The target is macrophage migration inhibitory factor from Pentapetalae: MPCLNLSTNVDLDGIDLDPIFAELTKCVSTIMGKPEHFVMVLIKGSVEISFGKNKEAAAYGEVVAMGGLDSAVKKRLIAEIGAILKNRFDIPNTRFFLKVYDTTMAAKLNSKI

The starting nanobody, numbered sequentially along its chain, is: QVQLVETGGGLVQPGGSLRLSCTASGFTFSLSHMNWVRQAPGKGLEWLSGIGLSGIKKYYADSVKGRFTISRDNAKNTLYLQMNSLQPDDTAVYFCAKGVRYSGGQLHVGKRAIWGQGTQVTVSS

The predicted pose of the binder on its target:
Amino acid sequence: MPCLNLSTNVDLDGIDLDPIFAELTKCVSTIMGKPEHFVMVLIKGSVEISFGKNKEAAAYGEVVAMGGLDSAVKKRLIAEIGAILKNRFDIPNTRFFLKVYDTTMAAKLNSKI
Amino acid sequence: QVQLVETGGGLVQPGGSLRLSCTASGFTFSLSHMNWVRQAPGKGLEWLSGIGLSGIKKYYADSVKGRFTISRDNAKNTLYLQMNSLQPDDTAVYFCAKGVRYSGGQLHVGKRAIWGQGTQVTVSS
């Protein structure tokens, strides 16, 4: 069950998030090959972010999933989520960070005694 | 305190020009999408224009395309509207706003929308 968690310093008040949730859900579903009803998307606006000693528009994201997160998938997620954030929130691609967490390894470690 | 203050309104002859300014304080201007909205006498609010954070993406109502230009100076916390080829039906109170958007032929107002008090523009010979 993939989860995309996005935080930005951009003020999202007055922005219609429904089409953005739909676009992000479809993006993650298509790239990871998971049905849309298994995709969770969280968006937080007006979060304090400092990057390179400045507070210009930026975003930090995390994708958490069990499996399916190889380097090619990560590259596509960064590019396509970044494009959505640039088009919808006017956030430059150079100020978007995405961290990917594959929980498959953690599940295997926890099962060993 | 969060505040938007419009200036630059006045009386102008048909075909004339005005430049409106909106000075922002109490919030991070460069992280907010900004808009111009007007209200003509006895009429509702009419969305005119919107601008993205960097000032590159600009949007206009059909009624003002080609005549009005939105811009912003993030270093001065100031939003601008250059109005050219003004006509009597442009007579209105002009507001800058944050936390609003225009879609589906309607103005949508966010929960924390901030408006200025407005500046009067009158176009008359």
């Amino acid at each position: 069950m993939p989860c995309l968690n996005l935080s930005t310093n951009v003020d999202l008040d007055g922005i219609d998030l429904d089409p953005i949730f739909a676009e992000l859900t479809k993006c993650v579903s298509t790239i990871m090959g998971k049905p849309e009803h298994f995709v969770m998307v969280l968006i937080k606006g007006s979060v304090e972010i400092s990057f390179g000693k400045n507070k210009e528009a930026a975003a930090y994201g995390e994708v958490v999933a069990m499996g399916g997160l190889d380097s090619a998938v990560k590259k596509r997620l960064i590019a396509e989520i970044g494009a959505i954030l640039k088009n919808r929130f006017d956030i430059p691609n150079t100020r978007f960070f995405l961290k990917v967490y594959d929980t498959t390894m953690a599940a295997k470690l926890n099962s060993k005694i | 305190q969060v505040q938007l203050v419009e200036t630059g309104g006045g009386l102008v002859q048909p075909g004339g020009s005005l430049r409106l300014s909106c000075t922002a304080s109490g919030f991070t201007f460069s992280l907010s999408h900004m808009n111009w909205v007007r209200q003509a006498p006895g009429k509702g609010l009419e969305w005119l224009s919107g601008i993205g954070l960097s000032g590159i993406k600009k949007y206009y109502a059909d009624s003002v395309k080609g005549r009005f230009t939105i811009s912003r100076d993030n270093a001065k916390n100031t939003l601008y509207l250059q109005m050219n080829s003004l006509q009597p039906d442009d007579t209105a109170v002009y507001f800058c706003a944050k936390g609003v958007r225009y879609s589906g032929g309607q103005l949508h107002v966010g929960k924390r929308a901030i408006w200025g008090q407005g500046t009067q523009v009158t176009v008359s010979s």

All the structures and outcomes here are computed predictions, and none has been measured.

## Variant 1: Leu31Trp and Gly99Met

We begin with Leu31Trp in CDR1 and Gly99Met in CDR3, which are predicted to weaken binding greatly against the starting design, our reference. Leu31 rests against the target's Asn9 and Ala57 and shares a backbone hydrogen bond with its Asp11, while Gly99 only grazes target Asp13 and Gly14. The larger side chains may not fit, but the variant cannot be placed reliably, so we have no new contacts to examine.

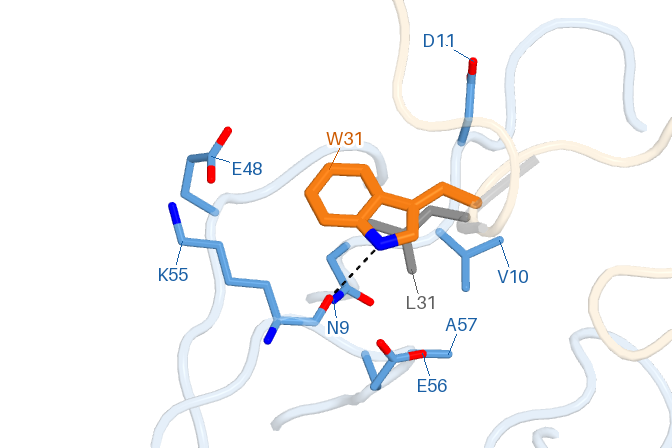
Leu31Trp, with the old side chain gray, the new one orange, and target residues including Asn9, Asp11 and Ala57 blue. The close-ups each come from a single predicted structure, whose polar contacts are dashed; some don't hold up in repeat predictions, and the text doesn't count them.

## Variant 2: Ser54Arg

Ser54Arg, in CDR2, is expected neither to help nor to hurt. Serine hydrogen bonds to target Asp90 through both backbone and side chain. Arginine keeps the backbone bond and forms a salt bridge there, but it also approaches the positive target Lys86, so attraction and repulsion may cancel. We keep the reference.

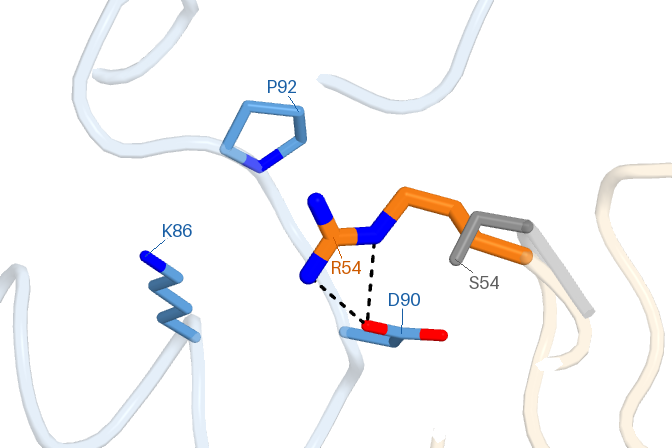
Ser54Arg with target Lys86, Asp90 and Pro92.

## Variant 3: Ser54Arg and Lys57His

Pairing Ser54Arg with Lys57His, also in CDR2, leaves predicted binding about the same. Arginine now lies against target Asp90 and Pro92 without the salt bridge. Histidine gives up the lysine's hydrogen bonds to the backbone of target Lys86 and Asn87, which suggests those bonds are dispensable. Neither change is kept.

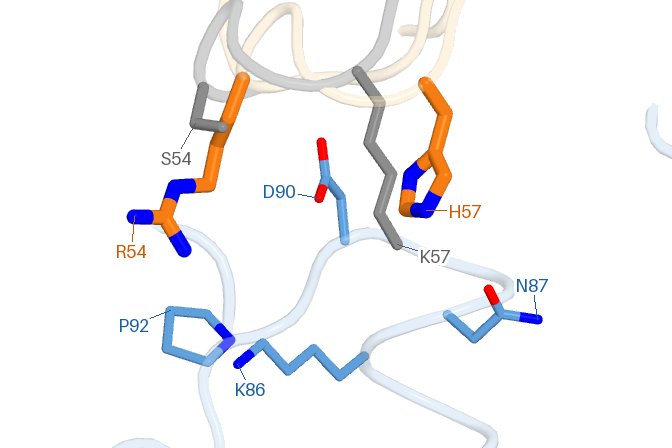
Lys57His and Ser54Arg with target Lys86, Asn87, Asp90 and Pro92.

## Variant 4: Leu31Met and Gly99Asn

With Leu31Met and Gly99Asn, we expect a much weaker binder. Methionine preserves the leucine's contacts and also reaches target Glu56. Asparagine hydrogen bonds to target Asp13, while the binder's Ala113 loses its backbone bond to that residue. Both variants that replace Gly99 fare badly, so the loop may need glycine's small size or flexibility, although both also alter position 31. The reference stands.

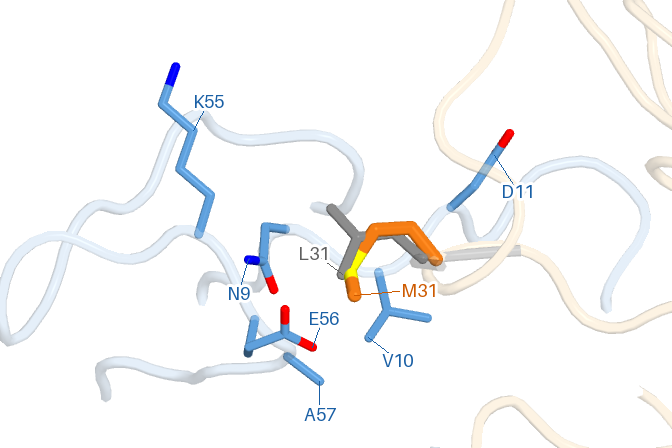
Leu31Met among target residues including Asn9, Asp11, Glu56 and Ala57.

## Variant 5: Val100Ile and Arg101Tyr

Next come Val100Ile and Arg101Tyr in CDR3, and together they are predicted to strengthen binding. Position 100 stays in only faint contact with the target. Tyrosine covers target Gly14, Ile15 and Asp16 as arginine does, but gives up the salt bridge to Asp16 and the hydrogen bond to Gly14's backbone. The binder's Ser103 now hydrogen bonds to that aspartate, perhaps compensating. We cannot divide the credit, and both changes enter the new reference.

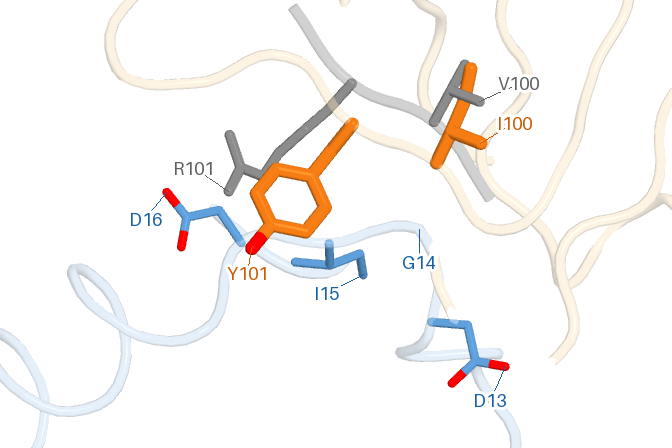
Arg101Tyr and Val100Ile beside target Asp13 through Asp16.

## Variant 6: Tyr101Asn and Ala113Pro

Staying in CDR3, Tyr101Asn with Ala113Pro is expected to help. Asparagine retains only the tyrosine's contact with target Ile15, and proline brushes target Asp13, where alanine has no lasting contact. The binder's Ser103 lets go of target Asp16, but its His33 gains a hydrogen bond to the target backbone at Phe89, as does its Lys57 at Lys86 and Asn87. Proline may stiffen the loop in a useful shape, though its effect is not isolated. This becomes the reference.

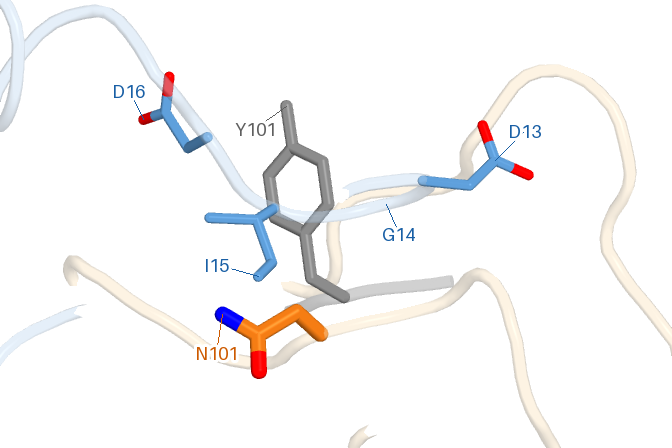
Tyr101Asn beside target Asp13 through Asp16.

## Variant 7: Ser30Met and Ile100Leu

Ser30Met in CDR1 and Ile100Leu in CDR3 make little difference to predicted binding. Methionine leans on target Glu56, which serine hardly reaches. Leucine, like isoleucine, only skims target Asp13 and Gly14, and the binder's Asn101 slips off target Ile15. The gain and loss may balance, and the reference stays.

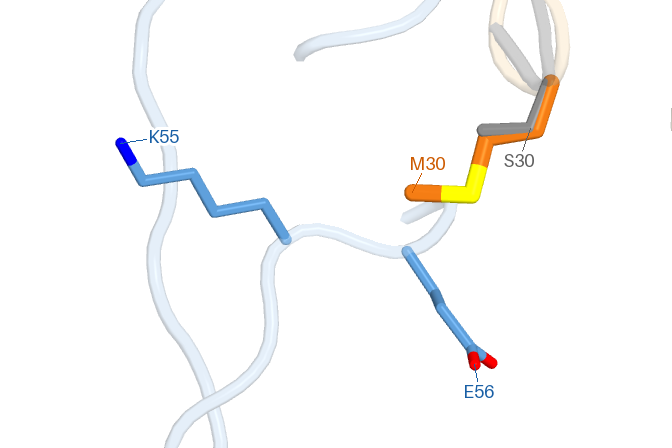
Ser30Met with target Lys55 and Glu56.

## Variant 8: Ser32Tyr and His33Val

Now take Ser32Tyr and His33Val in CDR1, a pair expected to hurt. Tyrosine settles against target Asp11, which serine scarcely meets, and the binder's Lys98 loses its salt bridge to that aspartate. Valine gives up histidine's packing and hydrogen bond with target Phe89 and only grazes target Ile15. Either the broken charge pair or the poorer cover of these hydrophobic residues could be responsible. We drop both changes.

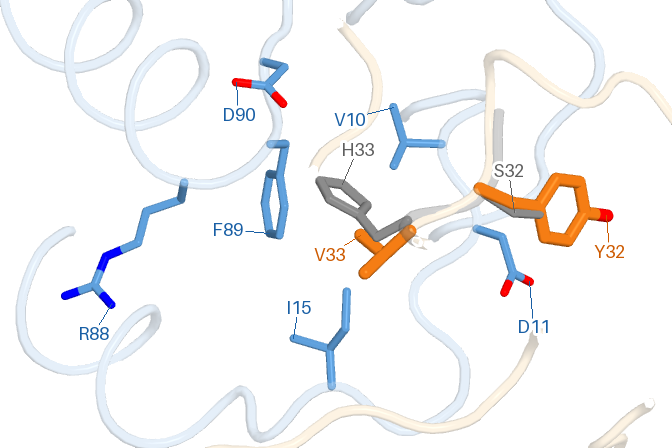
His33Val and Ser32Tyr with target residues including Asp11, Ile15 and Phe89.

## Variant 9: Thr28Arg

Thr28Arg, in CDR1, is predicted to leave binding roughly unchanged. Threonine has no consistent partner, whereas arginine forms a salt bridge with target Glu48 and lies against target Lys55. Once again, a nearby positive charge may offset a new salt bridge. The reference keeps threonine.

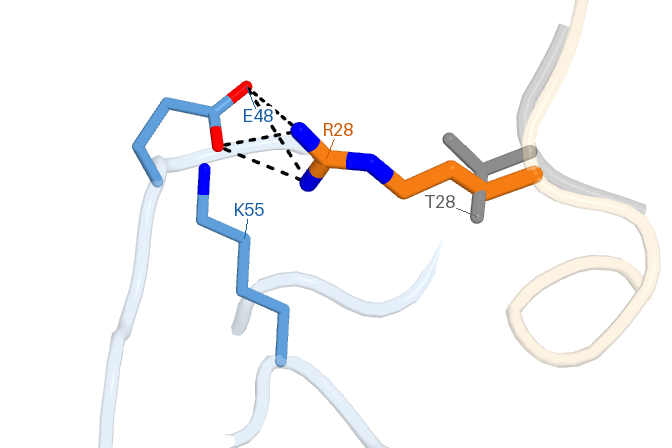
Thr28Arg with target Glu48 and Lys55.

## Variant 10: Asn101Thr and Gly110His

Combining Asn101Thr and Gly110His in CDR3 is predicted to weaken binding sharply. Threonine has less contact with target Ile15 than asparagine does, and histidine, like glycine, only brushes the target around Gly14. Over in CDR2, Ser54 loses its hydrogen bonds to target Asp90, and Lys57 its bond to the backbone of target Asn87. The binder seems to shift as a whole, and a new salt bridge from its Lys98 to target Asp13 does not rescue it. We return to the reference.

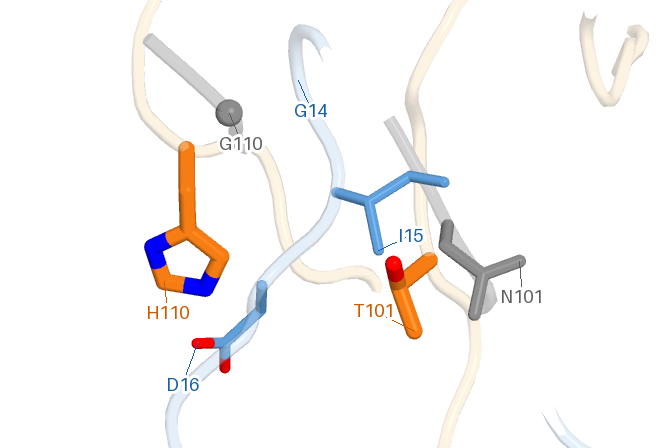
Gly110His and Asn101Thr with target Gly14, Ile15 and Asp16, the old binder overlaid on the new pose.

## Variant 11: Ser32Asn and Ile100Thr

The variant carrying Ser32Asn and Ile100Thr is expected to be a far weaker binder. In the reference, Ser32 lightly touches target Asp11, and Ile100 target Asp13 and Gly14. No dependable arrangement emerges for the new complex, so contacts do not explain the result. Position 100 may need a hydrophobic side chain to support CDR3, but Asn32 could equally be the cause. Neither goes forward.

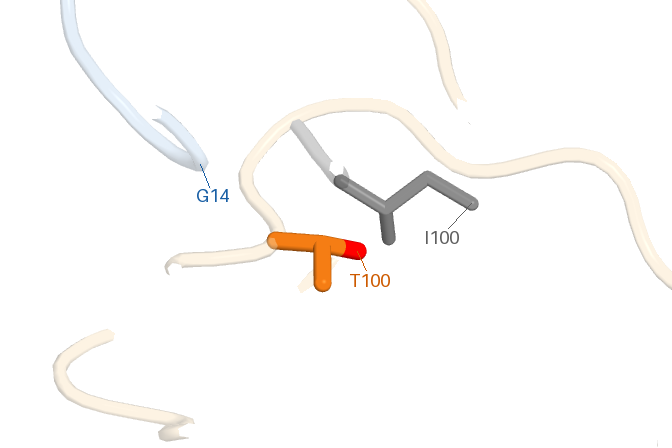
Ile100Thr with target Gly14.

## Variant 12: Leu53Phe

On its own, Leu53Phe in CDR2 is predicted to weaken binding. Leucine fits against target Val10 and Asp90, with a backbone hydrogen bond to the latter. Phenylalanine keeps Val10 but trades Asp90 for target Phe89. Meanwhile the binder's His33 loses its hold on Phe89, and its Ser54 loses the backbone bond to Asp90. The larger ring probably displaces its neighbours, and leucine stays.

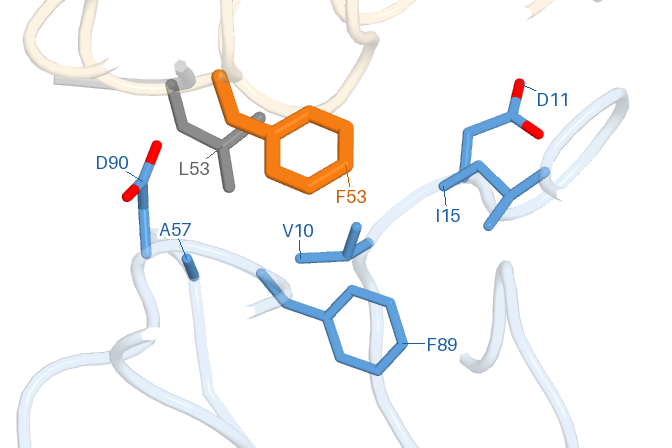
Leu53Phe among target residues including Val10, Phe89 and Asp90.

## Variant 13: Ser30Arg and Ile100Leu

For Ser30Arg with Ile100Leu, we expect binding much like the reference's. Arginine goes well beyond serine's light touch, forming a salt bridge with target Glu56 and a hydrogen bond to the backbone of target Lys55. Leu100 remains peripheral, and the binder's Asn101 again loses target Ile15. Extra contacts at position 30 may be worth little, or Leu100 may mask their benefit both times. The reference is unchanged.

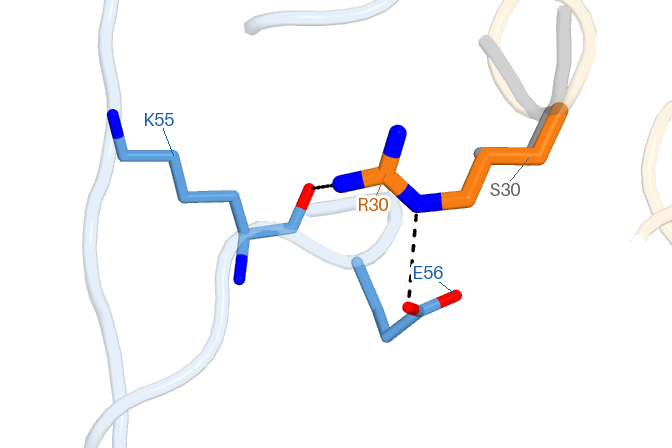
Ser30Arg with target Lys55 and Glu56.

## Variant 14: Gly52Gln

Gly52Gln, in CDR2, is expected to give a stronger binder. Glycine hardly meets target Asp90, whereas glutamine lies against it and hydrogen bonds to the backbone of target Asn87. The binder's Lys57 gains a bond to that asparagine's side chain and loses one to the backbone of target Lys86. A neutral amide plausibly suits this spot, filling space and bonding to the end of a helix without adding charge. This change earns the credit alone and joins the reference.

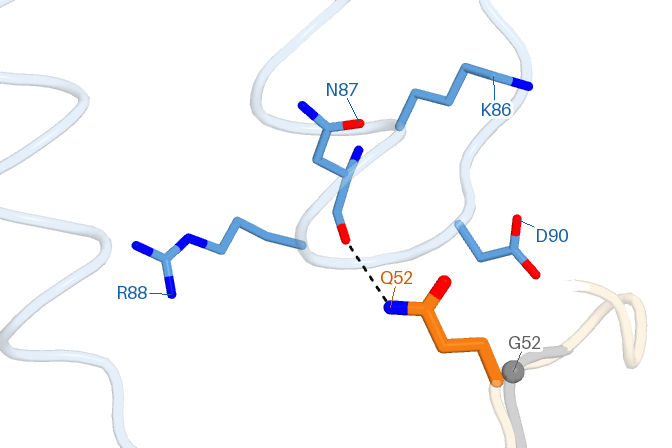
Gly52Gln with target Lys86, Asn87, Arg88 and Asp90.

## Variant 15: Lys57Glu and Gly110Pro

Lys57Glu in CDR2 and Gly110Pro in CDR3 are expected to hurt badly. Glutamate loses the lysine's bond to target Asn87. Proline presses against target Gly14, and the binder's Lys111 and Arg112 lose their backbone bonds to target Asp13, although its Lys98 gains a salt bridge there. As in variant 10, replacing Gly110 may distort CDR3, but neither variant tests that alone. We discard the pair.

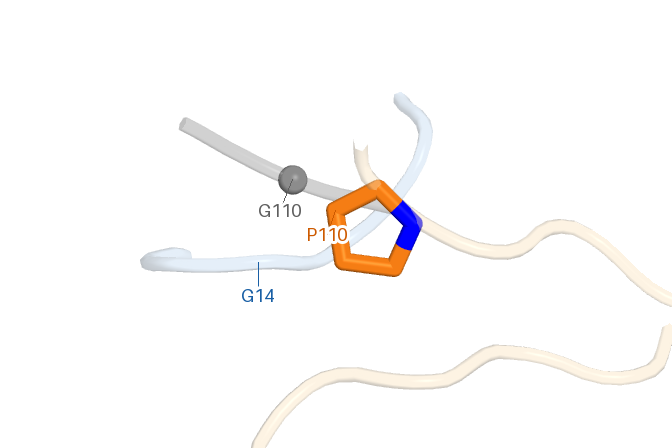
Gly110Pro with target Gly14, the old binder overlaid on the new pose.

## Variant 16: Lys57Thr and Asn101Tyr

With Lys57Thr and Asn101Tyr, predicted binding holds about level. Threonine loses the bond to target Asn87. Tyrosine extends the contact from target Ile15 to Gly14 and Asp16, and the binder's Ser103 regains its bond to that aspartate as its His108 loses contact there. The exchanges may cancel, or neither position may be very demanding. The reference remains.

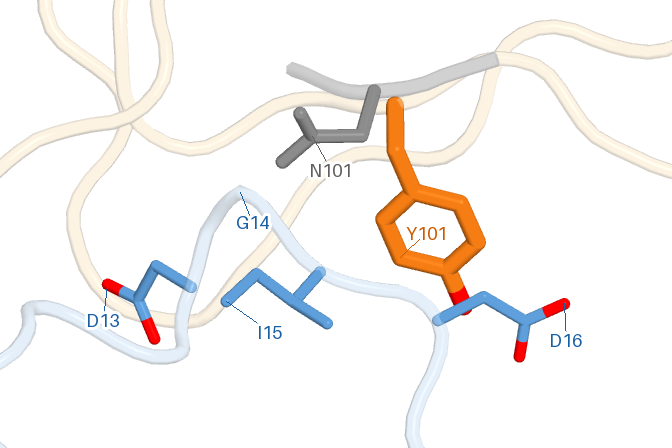
Asn101Tyr beside target Asp13 through Asp16.

## Variant 17: Leu53Phe and Asn101Lys

Leu53Phe together with Asn101Lys is predicted to weaken binding greatly. Lysine keeps asparagine's contact with target Ile15. Phenylalanine spreads across target Val10, Ala57, Phe89 and Asp90, but lacks leucine's backbone bond to Asp90. The binder's His33 again loses target Phe89, and its Gln52 loses the bond to target Asn87. Crowding by the ring fits both Leu53Phe variants, though lysine may add to the cost. Neither change is kept.

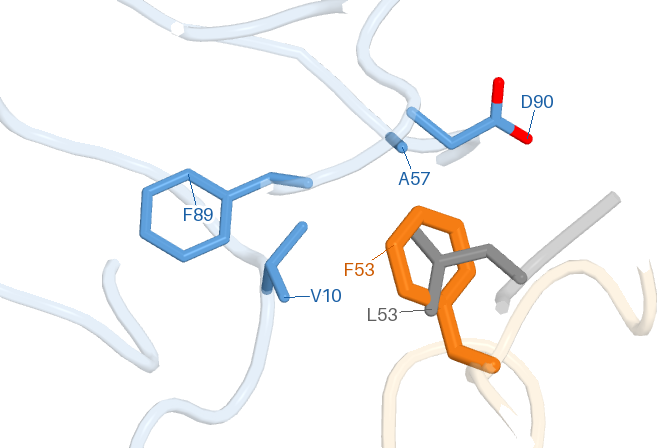
Leu53Phe with target Val10, Ala57, Phe89 and Asp90.

## What the predictions favor

The best design overall is variant 14, which carries Gly52Gln, Val100Ile, Arg101Asn and Ala113Pro and is expected to be a much stronger binder than the start. Its interface is modelled with confidence, and its sequence is: QVQLVETGGGLVQPGGSLRLSCTASGFTFSLSHMNWVRQAPGKGLEWLSGIQLSGIKKYYADSVKGRFTISRDNAKNTLYLQMNSLQPDDTAVYFCAKGINYSGGQLHVGKRPIWGQGTQVTVSS

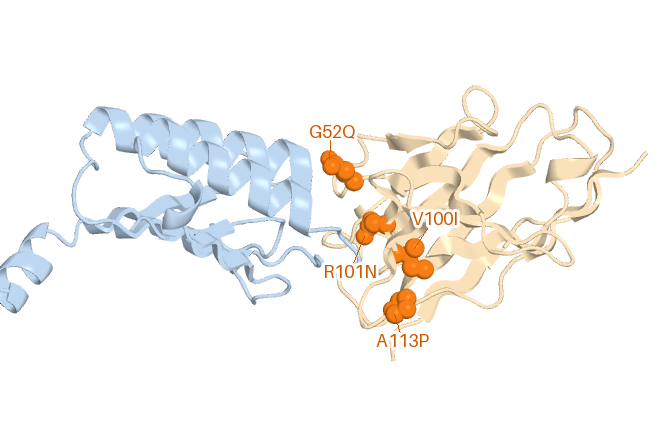
The whole final complex, with the target pale blue, the binder pale orange, and side chains that differ from the start as orange spheres.

The predictions favor a binder that meets the target's loop from Asn9 to Asp16 and the helix end around Asn87 to Asp90. In CDR1, that means Leu31 against target Asn9 and Ala57, and His33, whose ring can both pack and hydrogen bond, against target Ile15 and Phe89. In CDR2, they favor a neutral amide at 52 reaching target Asn87, leucine at 53 against target Val10, and hydrogen bonds from 53 and 54 to target Asp90, for which serine at 54 is enough.

In CDR3, they favor a positive Lys98 opposite target Asp11, and the backbone of Lys111 and Arg112 bonded to target Asp13. A hydrophobic residue at 100, asparagine or tyrosine at 101, proline at 113 and glycines at 99 and 110 also look preferable, though that evidence comes entirely from paired changes.

They argue against phenylalanine at binder position 53 and against disturbing Ser32 and His33 together, and they show no net reward for arginine at 28, 30 or 54. On this target, an added contact looks most promising when it leaves the central ones in place.